Study Guide: Designing a Binder for a Bacterial Glyoxalase

The target is a glyoxalase from Bacteroidota, and the sequence shown may be only one domain of it. Many members of this enzyme family use a metal ion to process small reactive aldehydes.

Target sequence: MNMKVNGILESALYFDDIEEAASFYKNLFDFETLIQNERLIALNIADKQVLLLFKKESSLSPITLPGGGIIPPHDGSGPVHIAFSISSDSYDDWLTRLANHHIETESTVEFNEGRSIYFRDPGNHLVELATPGIWKGLD

The binding site is mostly β-strand. Its greasy residues include L34, I35, L40, A42, V50, L52 and I71, with P66 in a loop at one side. Charged residues lie among them: E10, R39, D47 and K48.

The binder is a 79-residue minibinder that meets this surface mainly with helices 2 and 3.

Starting design: QEDDEELTEEDVRIVYRLMERLKQSGVSEEIRRQIDQFERNLNKALAKGNEQMVRTLIVLFYEVFADAFSNEDFQFLFQ

A model of the two together, with the target as the first chain:
């Protein structure tokens, strides 16, 4: 009964300039900063998940936590892909918001019962906004 | 860990004490602002009963500020 995950808690994206990346995500999505330093900026997604914006090549050594726990090294490059869910009735509002923020919509897709909007962030990562219905059986 | 809520309460207490030590240590205004921002976020998660976010914030705090504390700071707080 206790061998189930509860979902994705954190997603990590890597950038050369994390202040620029944070400005992009905060201005577009109204995410709030949870905590930051020179190496990472953590953004709150709907009080449920965390978007971690890491400076590239800044986590290549382990971090020892109080009590002796170790966070192993990690890094990433791009472009990679991330998707955020949106409601079906907000789809057109998101197209308008992207235009108002001067963000080019690179593609839109209709698949199954859902729709997706694709664009790029400052690190050239592929960002998707997806309504329900893209994945059968998922809300 | 069967006592996740009890451990979280202990870790929350420790994090508040660490934040106070950081603010008293003469950190820059930027770092102080970042600590105050984090404290507001922790307070908000606690007030909402969002235990998963609280635990996430605790780990993030340590990850961000691990280098700011000496071994003496950690020994004091974990005794």
């Amino acid at each position: 009964m206790n061998m189930k995950v509860n979902g994705i808690l954190e997603s990590a994206l890597y950038f050369d300039d994390i202040e620029e990346a944070a400005s992009f995500y905060k201005n577009l999505f109204d995410f709030e900063t949870l905590i930051q330093n020179e190496r990472l900026i953590a953004l709150n997604i709907a009080d449920k998940q965390v978007l971690l914006l890491f400076k590239k090549e800044s986590s290549l050594s382990p971090i020892t936590l109080p009590g002796g726990g170790i966070i192993p090294p990690h890094d990433g490059s791009g472009p990679v892909h991330i998707a955020f869910s949106i409601s079906s009735d907000s789809y057109d509002d998101w197209l308008t918001r992207l235009a108002n923020h001067h963000i080019e919509t690179e593609s839109t897709v209709e698949f199954n019962e859902g729709r997706s909007i694709y664009f790029r962030d400052p690190g050239n990562h592929l960002v998707e906004l997806a309504t329900p219905g893209i994945w059968k059986g998922l809300d | 860990q069967e006592d996740d809520e009890e451990l979280t309460e202990e870790d929350v207490r420790i994090v508040y004490r660490l934040m106070e030590r950081l603010k008293q240590s003469g950190v820059s205004e930027e770092i102080r602002r970042q600590i105050d921002q984090f404290e507001r976020n922790l307070n908000k998660a606690l007030a909402k009963g969002n235990e998963q976010m609280v635990r996430t914030l605790i780990v993030l705090f340590y990850e961000v500020f691990a280098d700011a504390f000496s071994n003496e700071d950690f020994q004091f707080l974990f005794q």

In its modelled complex, binder residues F38, L57, L60, F61 and V64 pack on the target's L34 and I35. Binder K48 and E63 form salt bridges with target D47 and R39, and the side chain of binder N41 hydrogen-bonds to the target backbone at T33 and L34. All structures and binding changes here come from a structure prediction model's confidence in the interface, with no laboratory test. Each variant is compared with the working design, the best one so far.

1. Problem: True or false: V59R would boost the binder's predicted affinity for the target.
Solution: True; predicted affinity goes up, and R59 joins the working design. V59, on helix 3, has no steady target contact, whereas R59 forms a salt bridge with target E10. A charged side chain probably suits this spot better than greasy valine, though this variant alone cannot show how much the salt bridge matters.

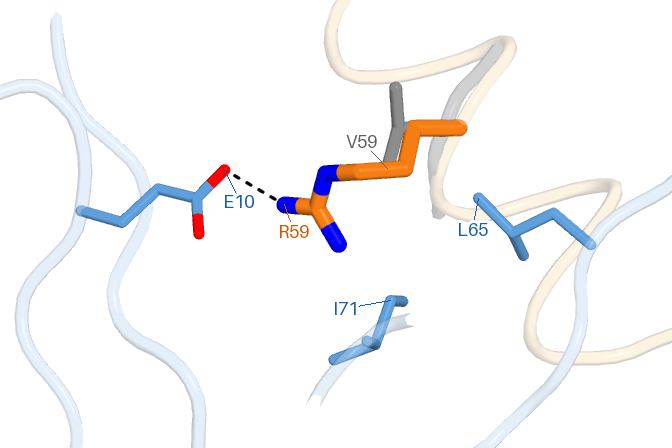
Close-up of V59R, with the old side chain in gray, the new one in orange and target residues E10, L65 and I71 in blue. Each close-up shows one of several predicted models, with close polar atoms joined by dashes; the text follows the consensus of the predictions, so the two can differ.

2. Problem: Would F74Y be a step backward for this binder?
Solution: No, it is more like standing still: predicted binding is about the same, and F74 stays. This helix 4 residue packs on target P66 before and after the substitution. Tyrosine keeps the aromatic ring, which probably explains the tie, and its added hydroxyl finds no partner on the target.

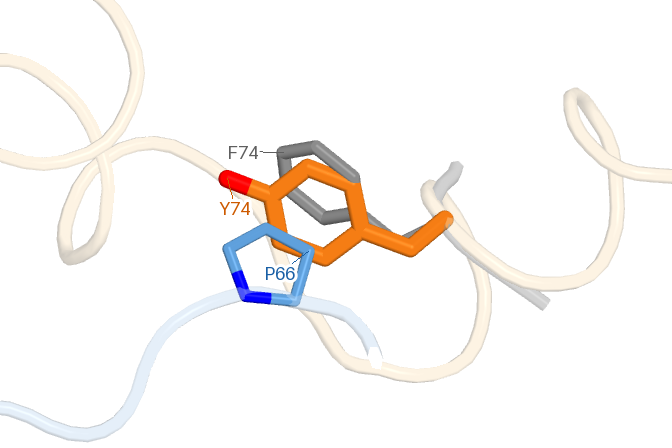
Close-up of F74Y beside target residue P66.

3. Problem: Could F61M boost the binder's affinity for the target?
Solution: No, predicted binding stays about level, and the working design keeps F61. On helix 3, F61 only brushes target I35 in this model, while M61 packs against it more fully. Both side chains are large and greasy, so either may serve here.

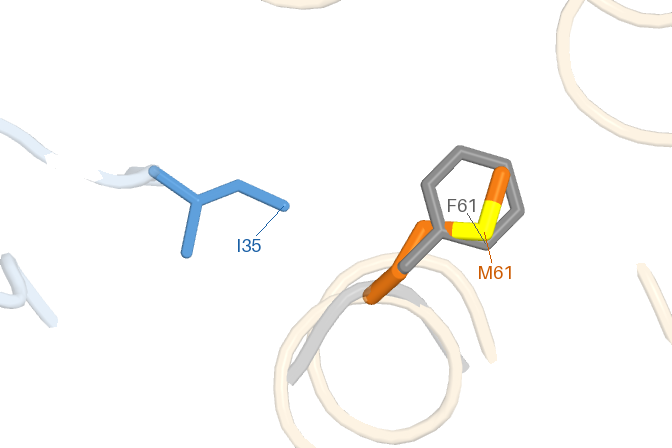
Close-up of F61M beside target residue I35.

4. Problem: Is binding impaired by K48F together with E63M?
Solution: Yes, severely: the variant is predicted to bind far worse and is dropped. On helix 2, K48 loses its salt bridge with target D47, and F48 finds no steady contact. On helix 3, E63 loses its salt bridge with target R39 and its packing on L40; M63 still packs on I71, and its backbone hydrogen-bonds to R39. Losing two charge pairs is a likely reason, but the variant cannot say which substitution costs more.

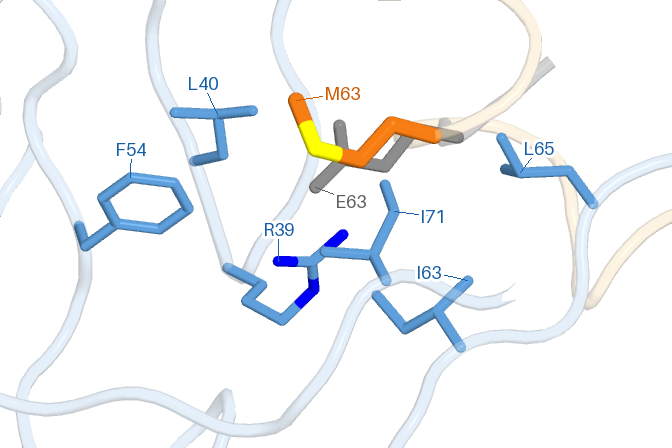
Close-up of E63M, with target residues R39, L40, F54, I63, L65 and I71.

5. Problem: Claim: the L57V variant and the working design are predicted to bind the target about equally. True or false?
Solution: False; the variant is predicted to bind worse, so L57 stays. Both side chains, on helix 3, pack on target L34, but valine is smaller and probably covers less of it. A new salt bridge between binder K44 and target E32, and new packing of binder M53 on target K48, do not make up the difference.

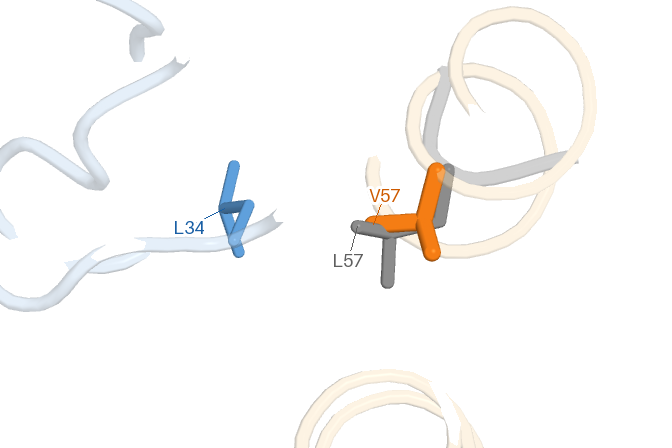
Close-up of L57V beside target residue L34.

6. Problem: True or false: Q34H would raise the binder's predicted affinity.
Solution: True; predicted affinity rises, and H34 enters the working design. This helix 2 residue packs on target Q36 both before and after. Elsewhere, binder F69 gains packing on P66, while M53, F65 and F74 lose contacts with V50, I35 and P66, and binder E30 now sits near the like-charged E19 of the target. These contacts do not explain the gain.

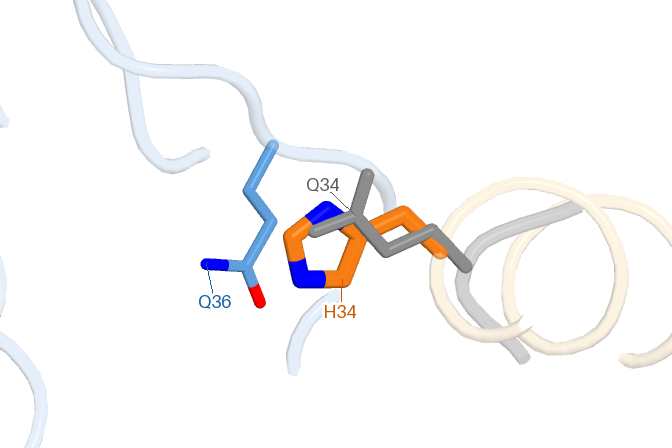
Close-up of Q34H beside target residue Q36.

7. Problem: Would L60G be a step backward for this binder?
Solution: Yes, a large one: predicted binding is far worse, and L60 stays. On helix 3, L60 packs on target I35, while G60 hardly reaches it. Glycine has no side chain to fill the space and also tends to loosen helices, which likely accounts for the drop. New contacts from binder K44 to E32 and F74 to P66 do not rescue it.

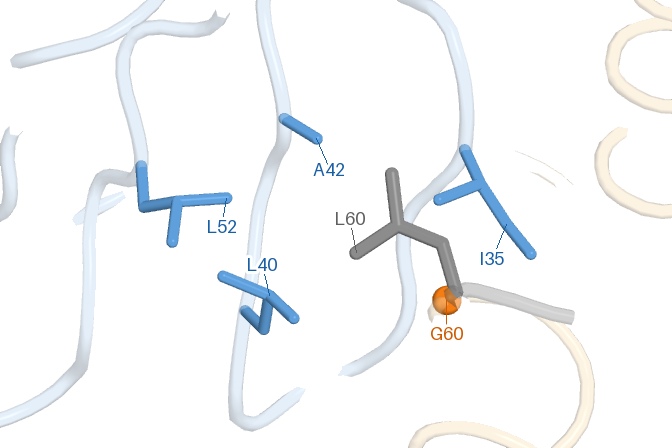
Close-up of L60G, with target residues I35, L40, A42 and L52.

8. Problem: Could K44R together with A45F strengthen binding to the target?
Solution: Yes, predicted binding improves, and both substitutions are carried forward. These helix 2 neighbors have no steady target contact beforehand. Afterward R44 forms a salt bridge with target D47, and F45 packs on L34 and D47; binder M53 also packs on K48 and V50. Added charge pairing and added greasy surface both fit the gain, but the two substitutions are not separated.

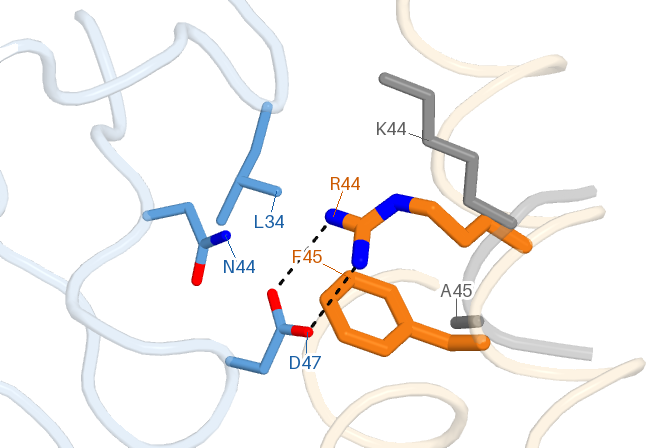
Close-up of A45F and K44R, with target residues L34, N44 and D47.

9. Problem: Is binding impaired by T56N together with F61I?
Solution: Yes, it is predicted to be impaired, and the variant is set aside. Both positions are on helix 3. T56 lightly touches target L9, E10 and V50, while N56 packs on L9. F61 packs on target I35, but I61 makes no steady contact. Binder N41 also loses its hydrogen bond to the backbone of L34. The lost aromatic packing is a plausible cause, though the pair leaves it unproven.

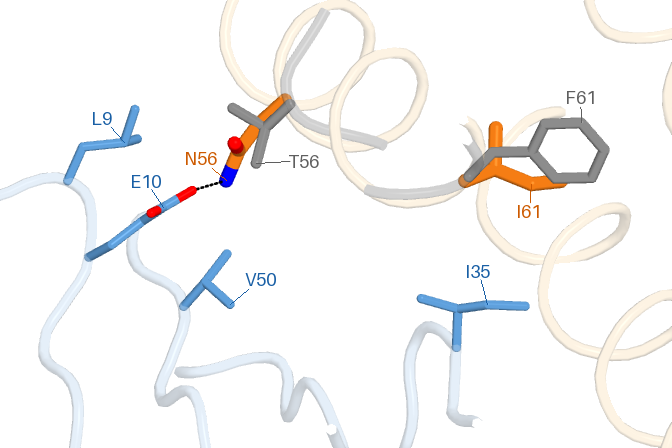
Close-up of T56N and F61I, with target residues L9, E10, I35 and V50.

10. Problem: Claim: the T56V variant and the working design are predicted to bind about equally. True or false?
Solution: True, about equally, so T56 is kept. The helix 3 threonine grazes target L9, E10 and V50, while V56 settles on L9. The two side chains are close in size, which may be why the exchange makes little difference.

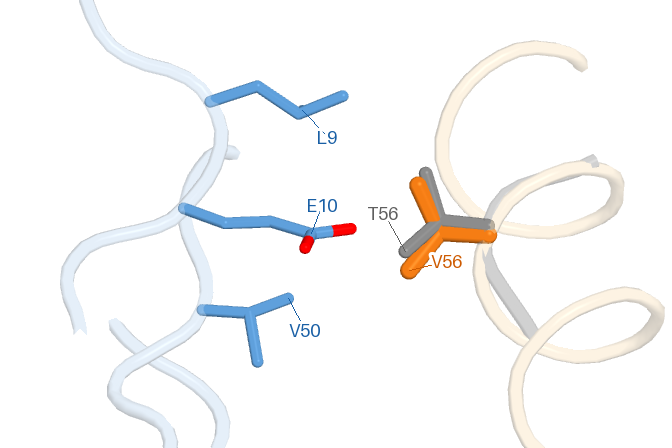
Close-up of T56V, with target residues L9, E10 and V50.

11. Problem: True or false: M53N would boost the binder's predicted affinity.
Solution: False; predicted affinity goes down, and M53 stays. On helix 3, M53 packs on target D47, K48 and V50. N53 instead hydrogen-bonds through its side chain to the backbone of D47, while binder N50 loses its own bond to that backbone and Q52 loses its packing on L9. The short polar side chain probably cannot replace methionine's broad greasy contact.

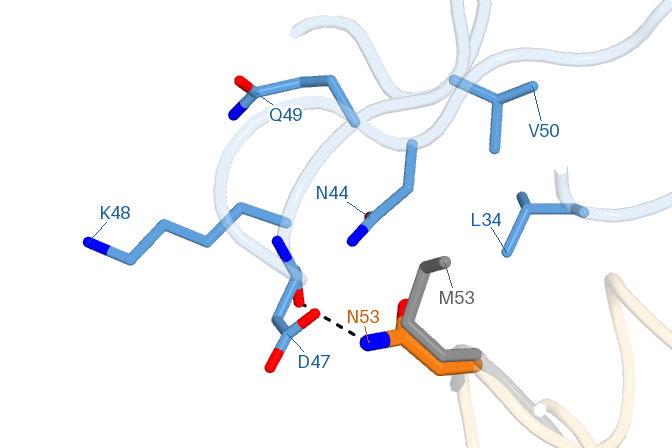
Close-up of M53N, with target residues L34, N44, D47, K48, Q49 and V50.

12. Problem: Would R59E be a step backward for this binder?
Solution: No, predicted binding roughly holds its place, and R59 remains. The substitution reverses the charge on helix 3 and removes the salt bridge with target E10, leaving E59 without a steady contact. That salt bridge therefore seems to add little to the prediction; a charged side chain of either sign appears acceptable here.

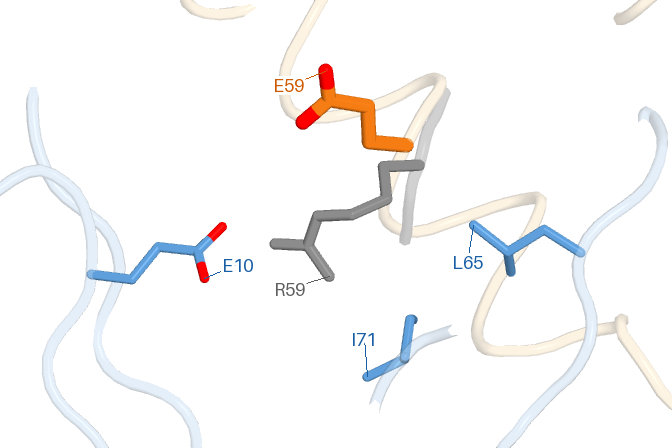
Close-up of R59E, with target residues E10, L65 and I71.

13. Problem: Could Q37E together with L42F boost the binder's affinity?
Solution: Yes, predicted affinity improves, and both substitutions join the working design. On helix 2, residue 37 packs on target T33 throughout, and E37 adds a hydrogen bond to target Q36. Residue 42 has no steady target contact before or after. Binder E63 and V64 also gain packing on L40. The contacts do not show what F42 contributes, and the gain cannot be divided between the two.

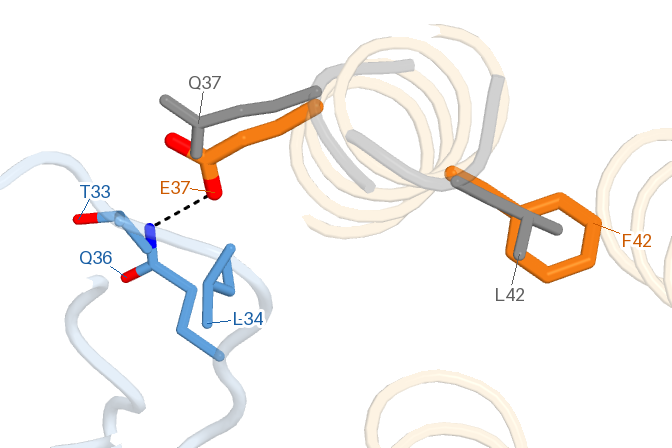
Close-up of Q37E and L42F, with target residues T33, L34 and Q36.

14. Problem: Is binding impaired by N41H?
Solution: No, it is predicted to be preserved, and N41 stays. On helix 2, N41 packs on target L34 and hydrogen-bonds to the backbone of T33 and L34. H41 keeps the T33 bond and the L34 packing, and adds packing and a hydrogen bond to E32. Binder E37, F45 and L60 lose contacts with Q36, L34 and I35, while F65 gains I35. Histidine probably ties because it, too, can hydrogen-bond here.

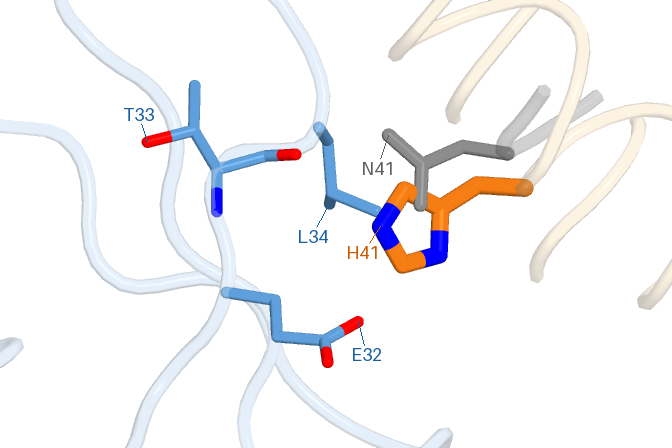
Close-up of N41H, with target residues E32, T33 and L34.

15. Problem: Claim: the variant with R59Q and L60F matches the working design in predicted binding. True or false?
Solution: False; it is predicted to bind worse and is not kept. Q59 loses the salt bridge with target E10. F60 packs on more of the target than L60 does, reaching E10, V50 and L52 as well as I35. Meanwhile binder F61 loses I35 and F69 loses P66, though F65 and F74 gain those same residues. The bulkier ring at 60 may disturb its neighbors, but the pair does not isolate it.

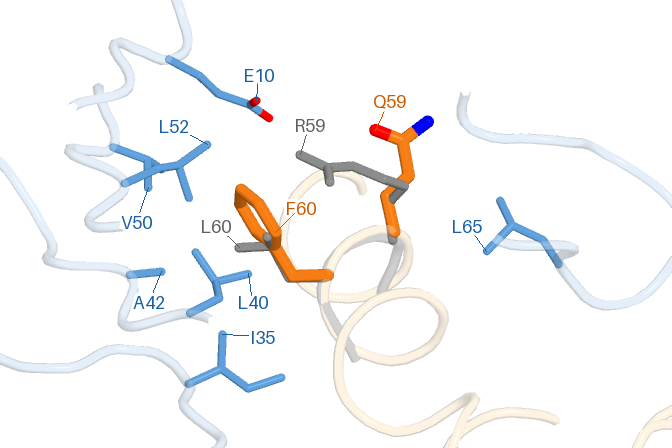
Close-up of L60F and R59Q, with target residues E10, I35, L40, A42, V50, L52 and L65.

16. Problem: True or false: E37Y together with N41Q would increase predicted affinity.
Solution: False; predicted affinity falls, and E37 and N41 remain. On helix 2, Y37 still packs on target T33 but trades its hydrogen bond with Q36 for one with E32. Q41 also bonds to E32 and packs on L34, yet gives up N41's bonds to the target backbone. Binder F45 and L60 lose packing on L34 and I35. The missing backbone bonds are a reasonable suspect, not an isolated cause.

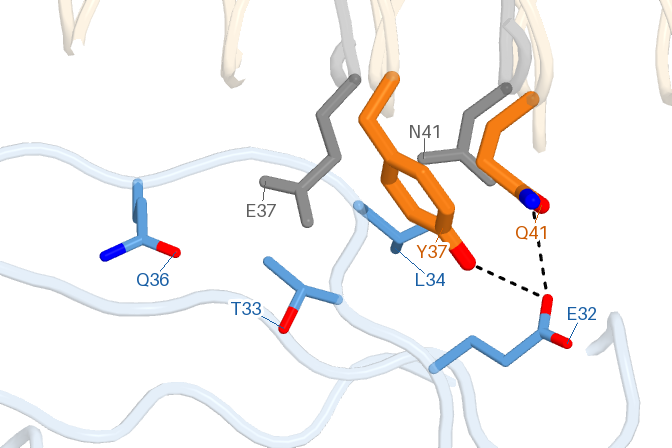
Close-up of N41Q and E37Y, with target residues E32, T33, L34 and Q36.

17. Problem: Would R44H be a step backward for this binder?
Solution: No, more like standing still: predicted binding is about the same, and R44 stays. On helix 2, R44 forms a salt bridge with target D47, and H44 makes a hydrogen bond to the same residue. Keeping a polar link to D47 may be enough.

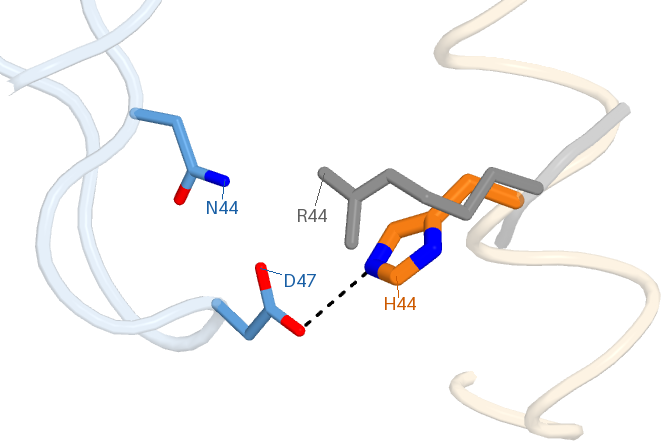
Close-up of R44H, with target residues N44 and D47.

18. Problem: Could F45Y together with Y62F boost the binder's affinity?
Solution: No, the pair is predicted to weaken binding, and the variant is not adopted. On helix 2, Y45 gains hydrogen bonds to target N44 and D47 but loses F45's packing on L34. On helix 3, residue 62 packs on P66 either way. Binder E63 and V64 lose L40, and F69 loses P66, despite new contacts from R44, F65 and F74. Lost greasy packing fits the result, but the two substitutions are not separated.

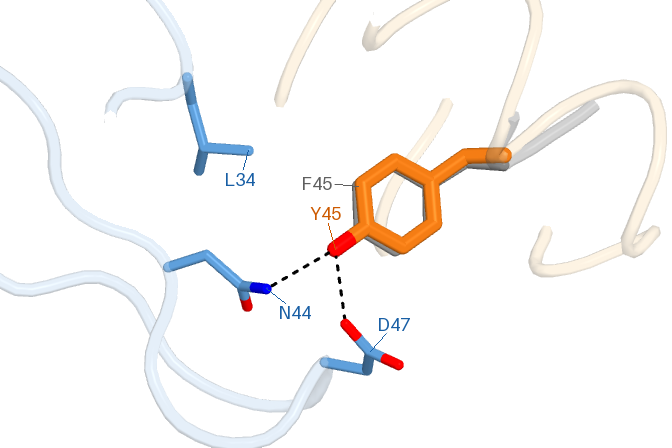
Close-up of F45Y, with target residues L34, N44 and D47.

The overall best is the working design set in variant 13, which carries V59R, Q34H, K44R, A45F, Q37E and L42F. It is predicted to bind far better than the start, with a confident modelled interface.

Final design: QEDDEELTEEDVRIVYRLMERLKQSGVSEEIRRHIDEFERNFNRFLAKGNEQMVRTLIRLFYEVFADAFSNEDFQFLFQ

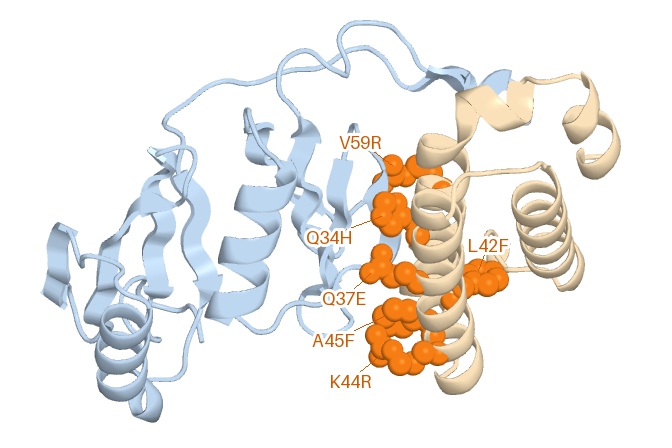
The whole final complex, with the target in pale blue, the binder in pale orange and the side chains that differ from the start shown as orange spheres.

What this target wants from a binder

The predictions favor a greasy core on helix 3 facing target L34 and I35. Position 57 prefers leucine to the smaller valine, and position 60 needs a real side chain: glycine is very costly, and phenylalanine does poorly alongside R59Q. Position 61 accepts phenylalanine or methionine, while isoleucine loses its contact in a losing pair. Position 53 favors methionine over asparagine, near D47, K48 and V50.

Around that core, the predictions favor polar groups matched to the target. K48 and E63 pair with D47 and R39, and replacing both with greasy residues is very costly. At 44, arginine and histidine both reach D47. At 41, asparagine and histidine do equally well, and both bond to the target backbone; glutamine, tried only with E37Y, does not. At 45, phenylalanine packs on L34 and arrives in a winning pair, while tyrosine loses that packing in a losing one.

Some positions are forgiving. Threonine or valine serves at 56, phenylalanine or tyrosine at 74, and arginine or glutamate at 59, so a new salt bridge is not always worth much. The benefit of H34 remains unexplained, as do the separate shares of E37 and F42.

The main things to avoid are shrinking the greasy core, stripping out charges that already have partners, and assuming that a new hydrogen bond repays lost packing.